Substitutions in a minibinder against a polyketide cyclase/dehydrase

The target is a polyketide cyclase/dehydrase from Betaproteobacteria: MTTSHVIRHSAFRMTLHTTIAIAASPARVWDILTDFKEYAHWNPAIPSAVGEAVRGSLLQVVIQWPGLKRDNYSLEVTAVEPERELRWLGHFGTSGLMDGDHRFIIEPAGENRANIVQTEDFSGLLVPIFAPWLKRNVLDGFNQVNEALKFRAEHASRST

The starting binder is: DDDDDEKKLFILKRVYEAFKFAFKENNGFSREDYEEIDKNMKKVIKLFERRIRRRRRRRRRRR

Here is the predicted structure of the unmutated complex.
Amino acid sequence: MTTSHVIRHSAFRMTLHTTIAIAASPARVWDILTDFKEYAHWNPAIPSAVGEAVRGSLLQVVIQWPGLKRDNYSLEVTAVEPERELRWLGHFGTSGLMDGDHRFIIEPAGENRANIVQTEDFSGLLVPIFAPWLKRNVLDGFNQVNEALKFRAEHASRST
Amino acid sequence: DDDDDEKKLFILKRVYEAFKFAFKENNGFSREDYEEIDKNMKKVIKLFERRIRRRRRRRRRRR
């Protein structure tokens, strides 16, 4: 089952929320999500990621949103809970303008099955300005990532 | 607080000028996206301007 929706908490805070069911174990999905050097081979939104899955570390990423130029970001890894949650925080401009709190949550769904929740909590002064754009473009980008993750997790090949 | 709204308005106006400059440099936004964002920027700026004016009227009545 795949779902996606937007939750508007206030003028200055909104959440993009998606789910996808994957016919792969939580451990398999976790290995893909935390292998940042391999993102270039499967992740359509993050064609480059350099860093370690360690709480407090910085990920250096290139992000490709639909319809926009690639841009570079430094993301702070805020949670690394094996087979459960990978979380990071990004700032667009200075902190407080528009901050993105990103989560991948892995929920076991029986033998060799998992449900993946991918969310971003956007907060800040620029949210009311960009909210319609975020809903249209970033949510679609999340769904593209979800489908790519599903494909990689359910197929037994890896790039070396 | 009252000073917070004035700081936010100042920041918004500076961001708006940066946004207009970035669009001229072909930042990848479509014309439709630019027009939507521009409209929303003006709306939020006006919101803060109205809040500041209302607060200033209330302060003058109290003092």

All structures and binding outcomes here are model predictions, and experiments might show something different.

The first round makes D33E in the binder's second helix. D33 lies against target W133, hydrogen-bonds to it and forms a salt bridge with target R136. The variant ranks far lower than the start and cannot be placed reliably on the target. Since the charge is unchanged, the extra methylene probably spoils a geometry that serves both partners at once.

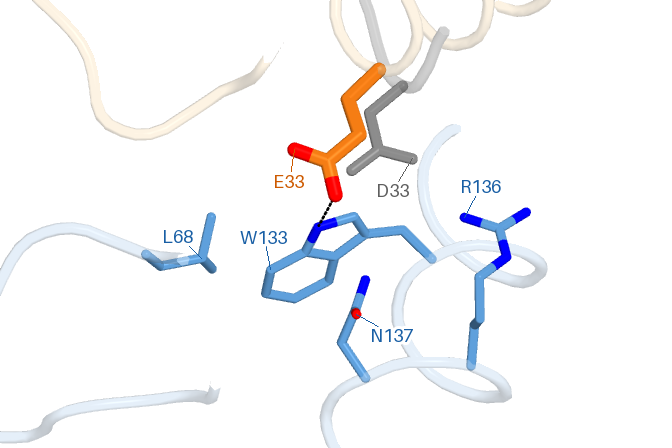
D33E near target W133 and R136, with the old side chain gray, the new one orange and target residues blue. Throughout, dashed lines are the polar contacts of just the one model drawn; the text counts only contacts that most of the models share.

Next comes K8E, in the first helix, where the lysine rests against target L125. This ranks far lower than the start, with no dependable binding pose. Reversing the charge may be responsible, although the leucine contact alone does not explain so large an effect.

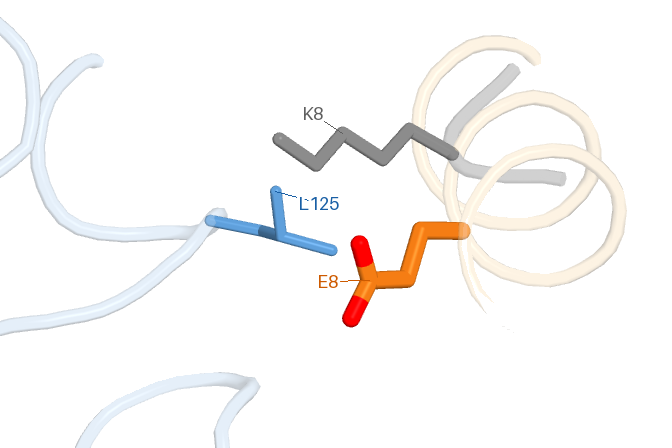
K8E beside target L125.

F29M changes a residue in the loop between the helices that leans on target W133. It ranks higher and becomes the running best. M29 now meets target L68, binder N27 gains a backbone-to-backbone hydrogen bond with target K69, and binder I37 reaches W133. Binder I11 and F48 lose contacts with target L125 and F12, respectively. The flexible methionine plausibly lets the two proteins' loops settle together.

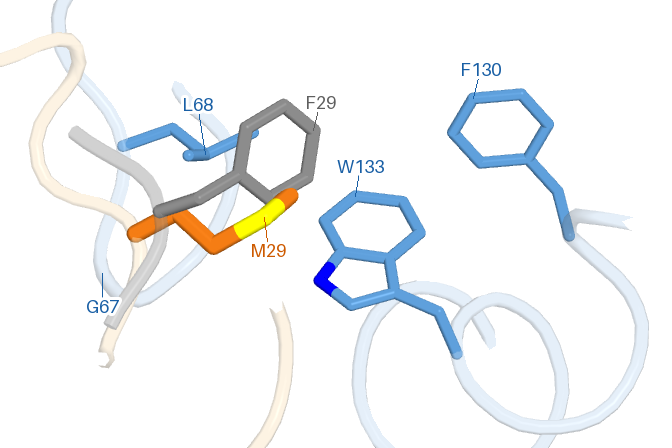
F29M with target G67, L68, F130 and W133.

With M29 carried forward, N27D alters the residue making that new backbone bond to target K69. The result is inferior by the score. D27 only grazes the lysine, and the bond is gone. Aspartate has the same backbone atoms, so its side chain presumably shifts the loop.

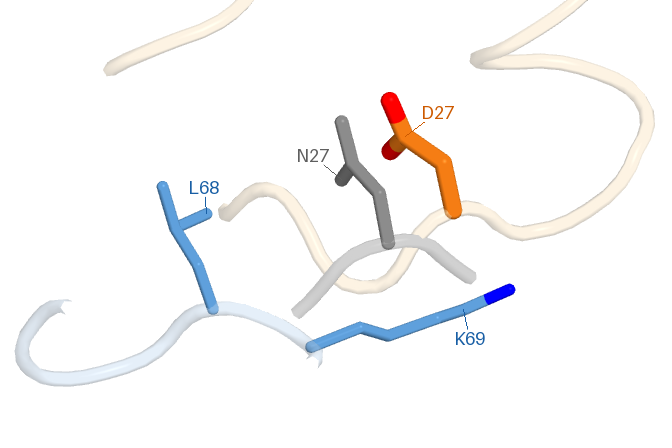
N27D alongside target L68 and K69.

G28L adds a side chain to a loop glycine that just brushes target G67 and L68. It ranks lower than the running best. Leucine makes only glancing contact with those residues and K69, while binder N27 loses its backbone bond. The loop may need a conformation that glycine adopts more easily.

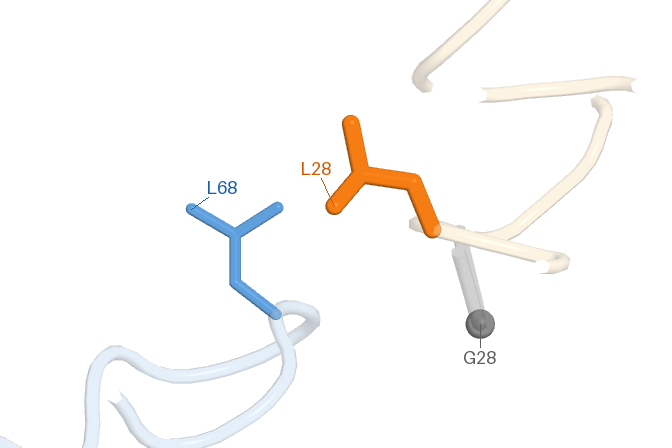
G28L near target L68, with the old binder laid onto the new pose.

In the second helix, V44G removes the side chain that sits against target P128 and I129. The design ranks far lower, and its position on the target becomes uncertain. Glycine likely leaves a hole in the hydrophobic contact and may also destabilize the helix.

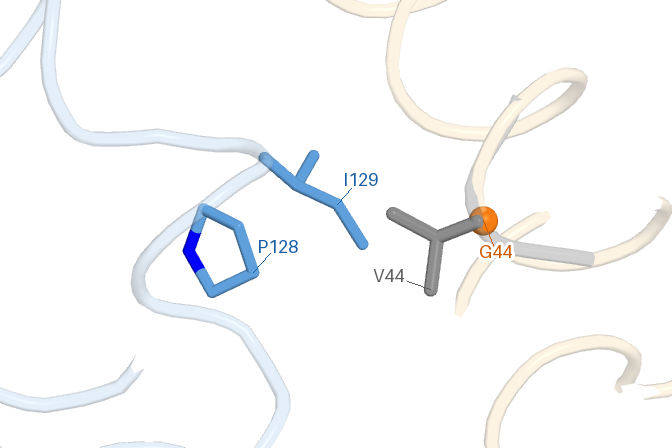
V44G near target P128 and I129, with the variant laid onto the earlier design's pose.

G28Y returns to the glycine that skims target G67 and L68. By the score, it is inferior to the running best. Tyrosine does lie against target K69, but binder N26 and N27 both lose their backbone bonds to that residue. As with leucine, bulk here seems to disturb the pairing of the loops.

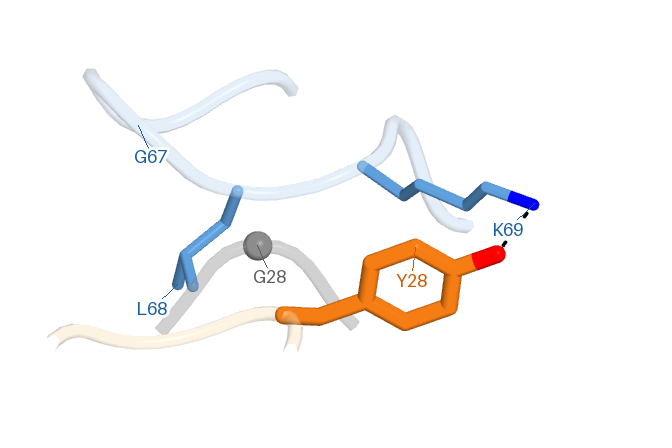
G28Y with target G67, L68 and K69.

I11F enlarges a first-helix residue that is only lightly in touch with target L97. The variant ranks lower. F11 finds no consistent partner on the target, suggesting that the rigid ring cannot point usefully into the space available.

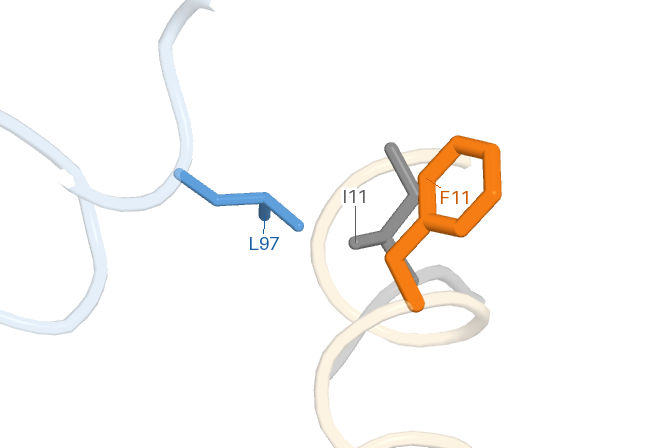
I11F near target L97.

The next round tries E36F in the second helix. In the starting design, this glutamate contacts target P132 and forms a salt bridge with target R136. The substitution ranks far lower than the running best and yields no trustworthy pose. A ring cannot replace the charge pairing, which is the likely loss, though its bulk may also interfere.

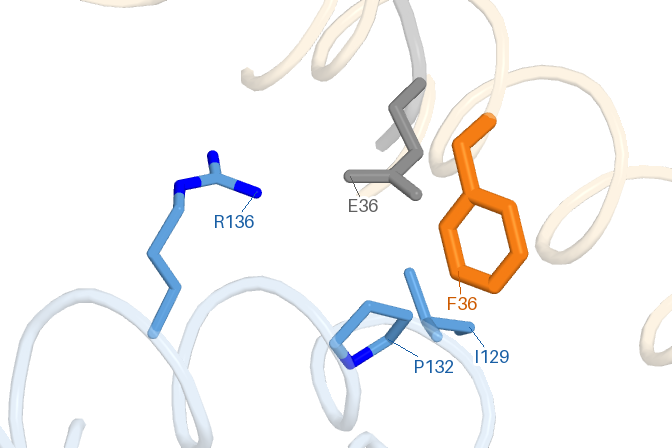
E36F with target I129, P132 and R136.

N26E changes a loop residue that shares a backbone hydrogen bond with target K69. It ranks lower. The bond survives, so the contacts do not account for the decline, but an acid evidently earns no net benefit from being near this lysine.

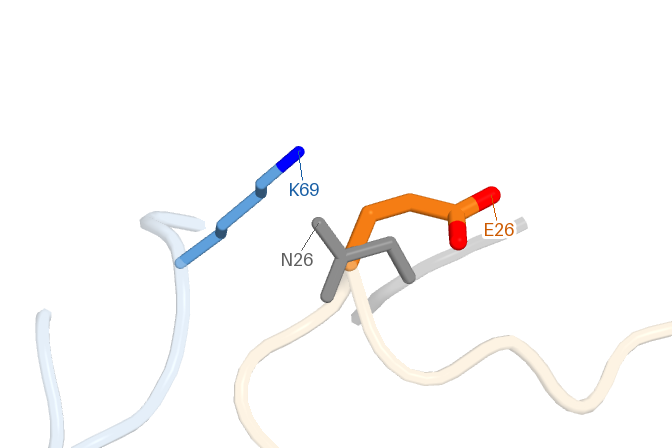
N26E beside target K69.

V15L lengthens a first-helix side chain that nestles against target L126. This proves inferior by the score. L15 contacts target L97 in place of L126, so the longer side chain appears to exchange one hydrophobic partner for another with a poorer fit.

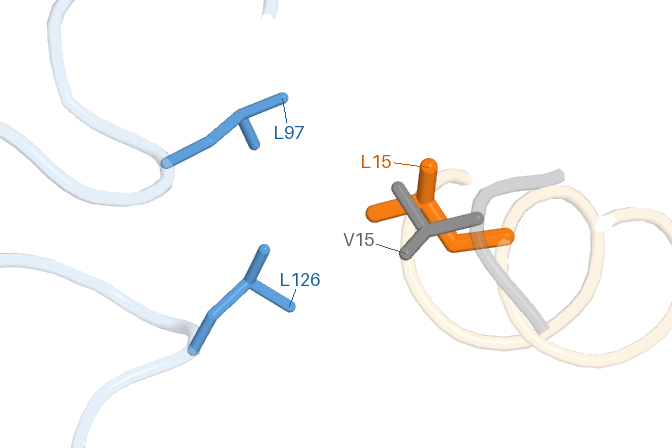
V15L with target L97 and L126.

N40D concerns a second-helix asparagine that rests on target I129 and hydrogen-bonds to its backbone. The variant ranks far lower, and no well-defined complex emerges. The asparagine amide probably donates to a backbone carbonyl. Aspartate has nearly the same shape but cannot donate that bond, and would put a charge against a hydrophobic surface.

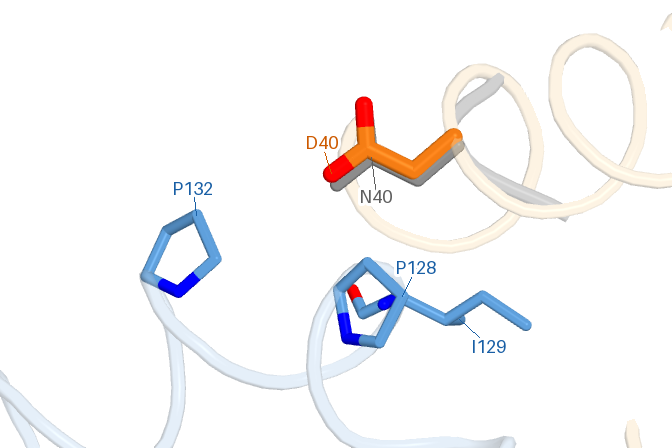
N40D near target P128, I129 and P132, with the variant laid onto the earlier design's pose.

E25R reverses a charge in the first helix, just before the loop, at a residue with marginal contact to target K69. It ranks about level with the running best and is not kept. Arginine is just as peripheral, which probably explains why the charge matters so little.

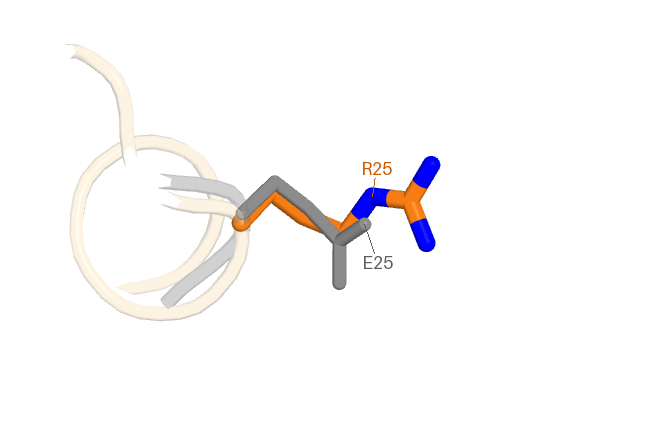
E25R, with no target residue close enough to be drawn.

F48Q replaces a second-helix aromatic residue that lies against target L125. The design ranks far lower. Glutamine holds no lasting contact with the target, and the likely cost is the loss of hydrophobic cover over that leucine.

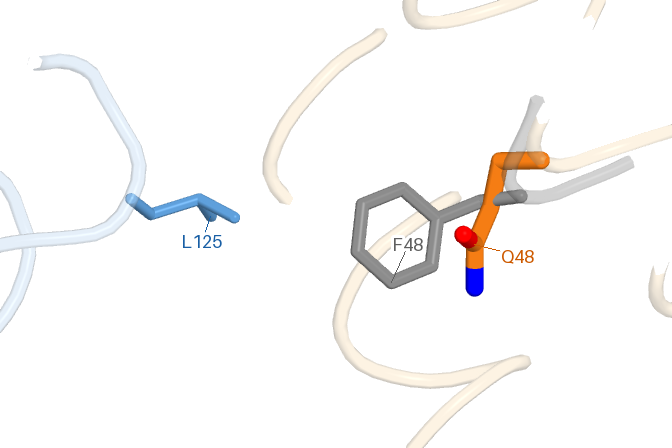
F48Q near target L125.

M41F changes the second-helix methionine that contacts target I129. It is superior by the score and, together with M29, makes the new running best. F41 keeps the I129 contact and adds target F130. The ring seems to fill out the hydrophobic center of the interface while giving F130 an aromatic neighbor.

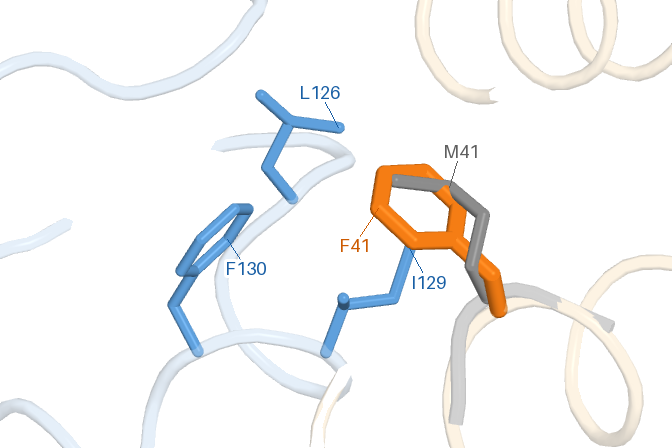
M41F with target L126, I129 and F130.

On this background, N26R revisits the residue with a backbone bond to target K69. The ranking is essentially unchanged, and asparagine stays. The bond persists, while binder M29 gains contact with target W133 and binder D33 loses its hydrogen bond to that tryptophan. Those shifts may offset each other. Position 26 thus tolerates arginine better than it did glutamate, although the backgrounds differ.

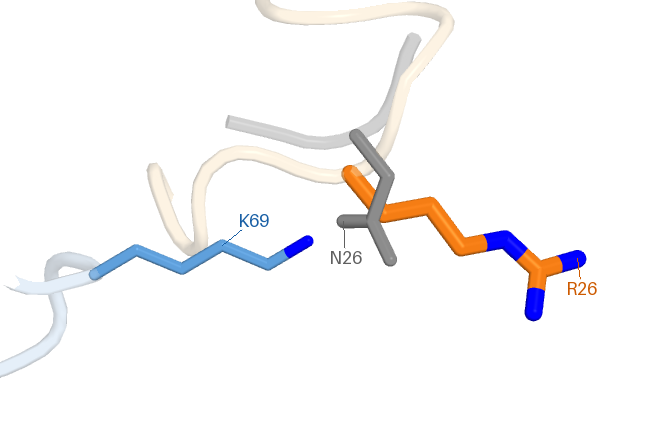
N26R beside target K69.

K8Q puts a neutral residue where lysine rests against target L125. It ranks about the same as the running best and is not adopted. Glutamine maintains the contact, so a positive charge appears unnecessary. The earlier K8E result may reflect intolerance of an acid here, with the caveat that it was made in the starting design.

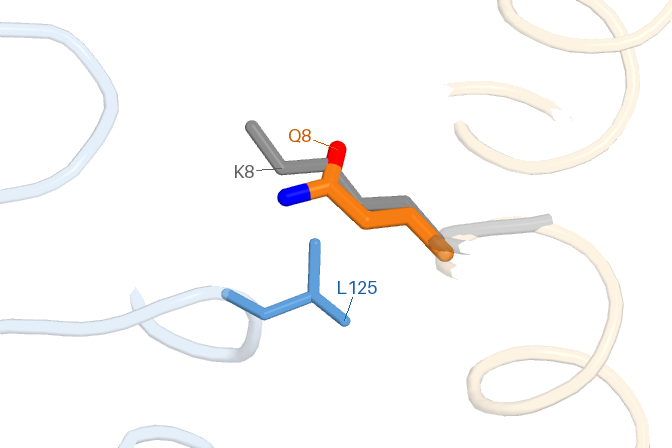
K8Q beside target L125.

F48Q is now tried with F41 present, again replacing the ring that contacts target L125. It ranks lower, though the drop is less severe than before. Q48 still has no stable target partner, but binder F19 gains contact with target F130. That contact and F41 may cushion the loss without making up for it.

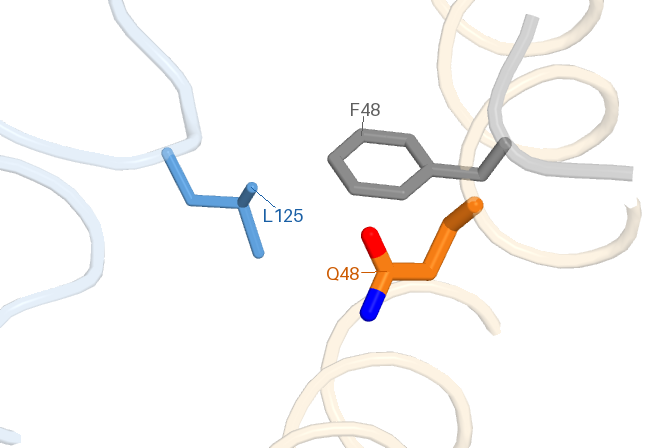
F48Q in the F41 background, near target L125.

The best design overall carries F29M and M41F. It ranks higher than the start, and its interface is predicted with confidence.

Its sequence is: DDDDDEKKLFILKRVYEAFKFAFKENNGMSREDYEEIDKNFKKVIKLFERRIRRRRRRRRRRR

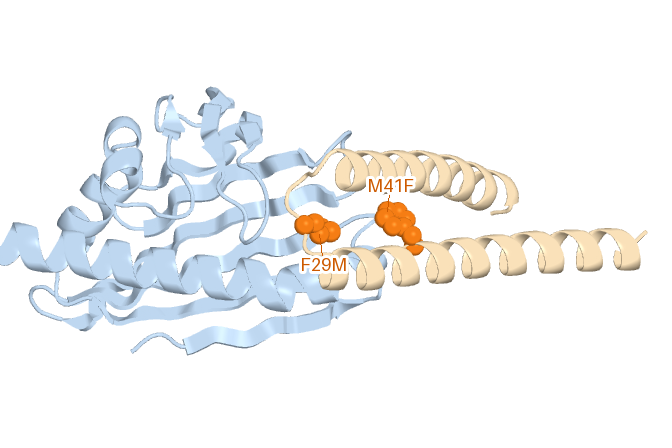
The whole final complex, with the target pale blue, the binder pale orange and the side chains that differ from the start as orange spheres.

For this target, the predictions favor well-fitted hydrophobic side chains over its L125 to W133 stretch. The binder's second helix supplies I37 against F130 and W133, an aromatic F41 against I129 and F130, V44 against P128 and I129, and F48 against L125. From the first helix, K8, I11 and L12 also meet L125, and V15 meets L97 and L126. Larger residues at binder positions 11 and 15 are disfavored, as are glycine at 44 and glutamine at 48.

The polar contacts appear to need particular chemistry: a short aspartate at binder position 33 for target W133 and R136, glutamate at 36 for R136, and asparagine at 40 for the I129 backbone. In the binder's loop, the predictions prefer methionine at 29 against target L68 and glycine at 28, with N26 and N27 making backbone bonds to target K69. Position 25 accepts either charge, whereas acids are best avoided at 8, 26, 27 and 40.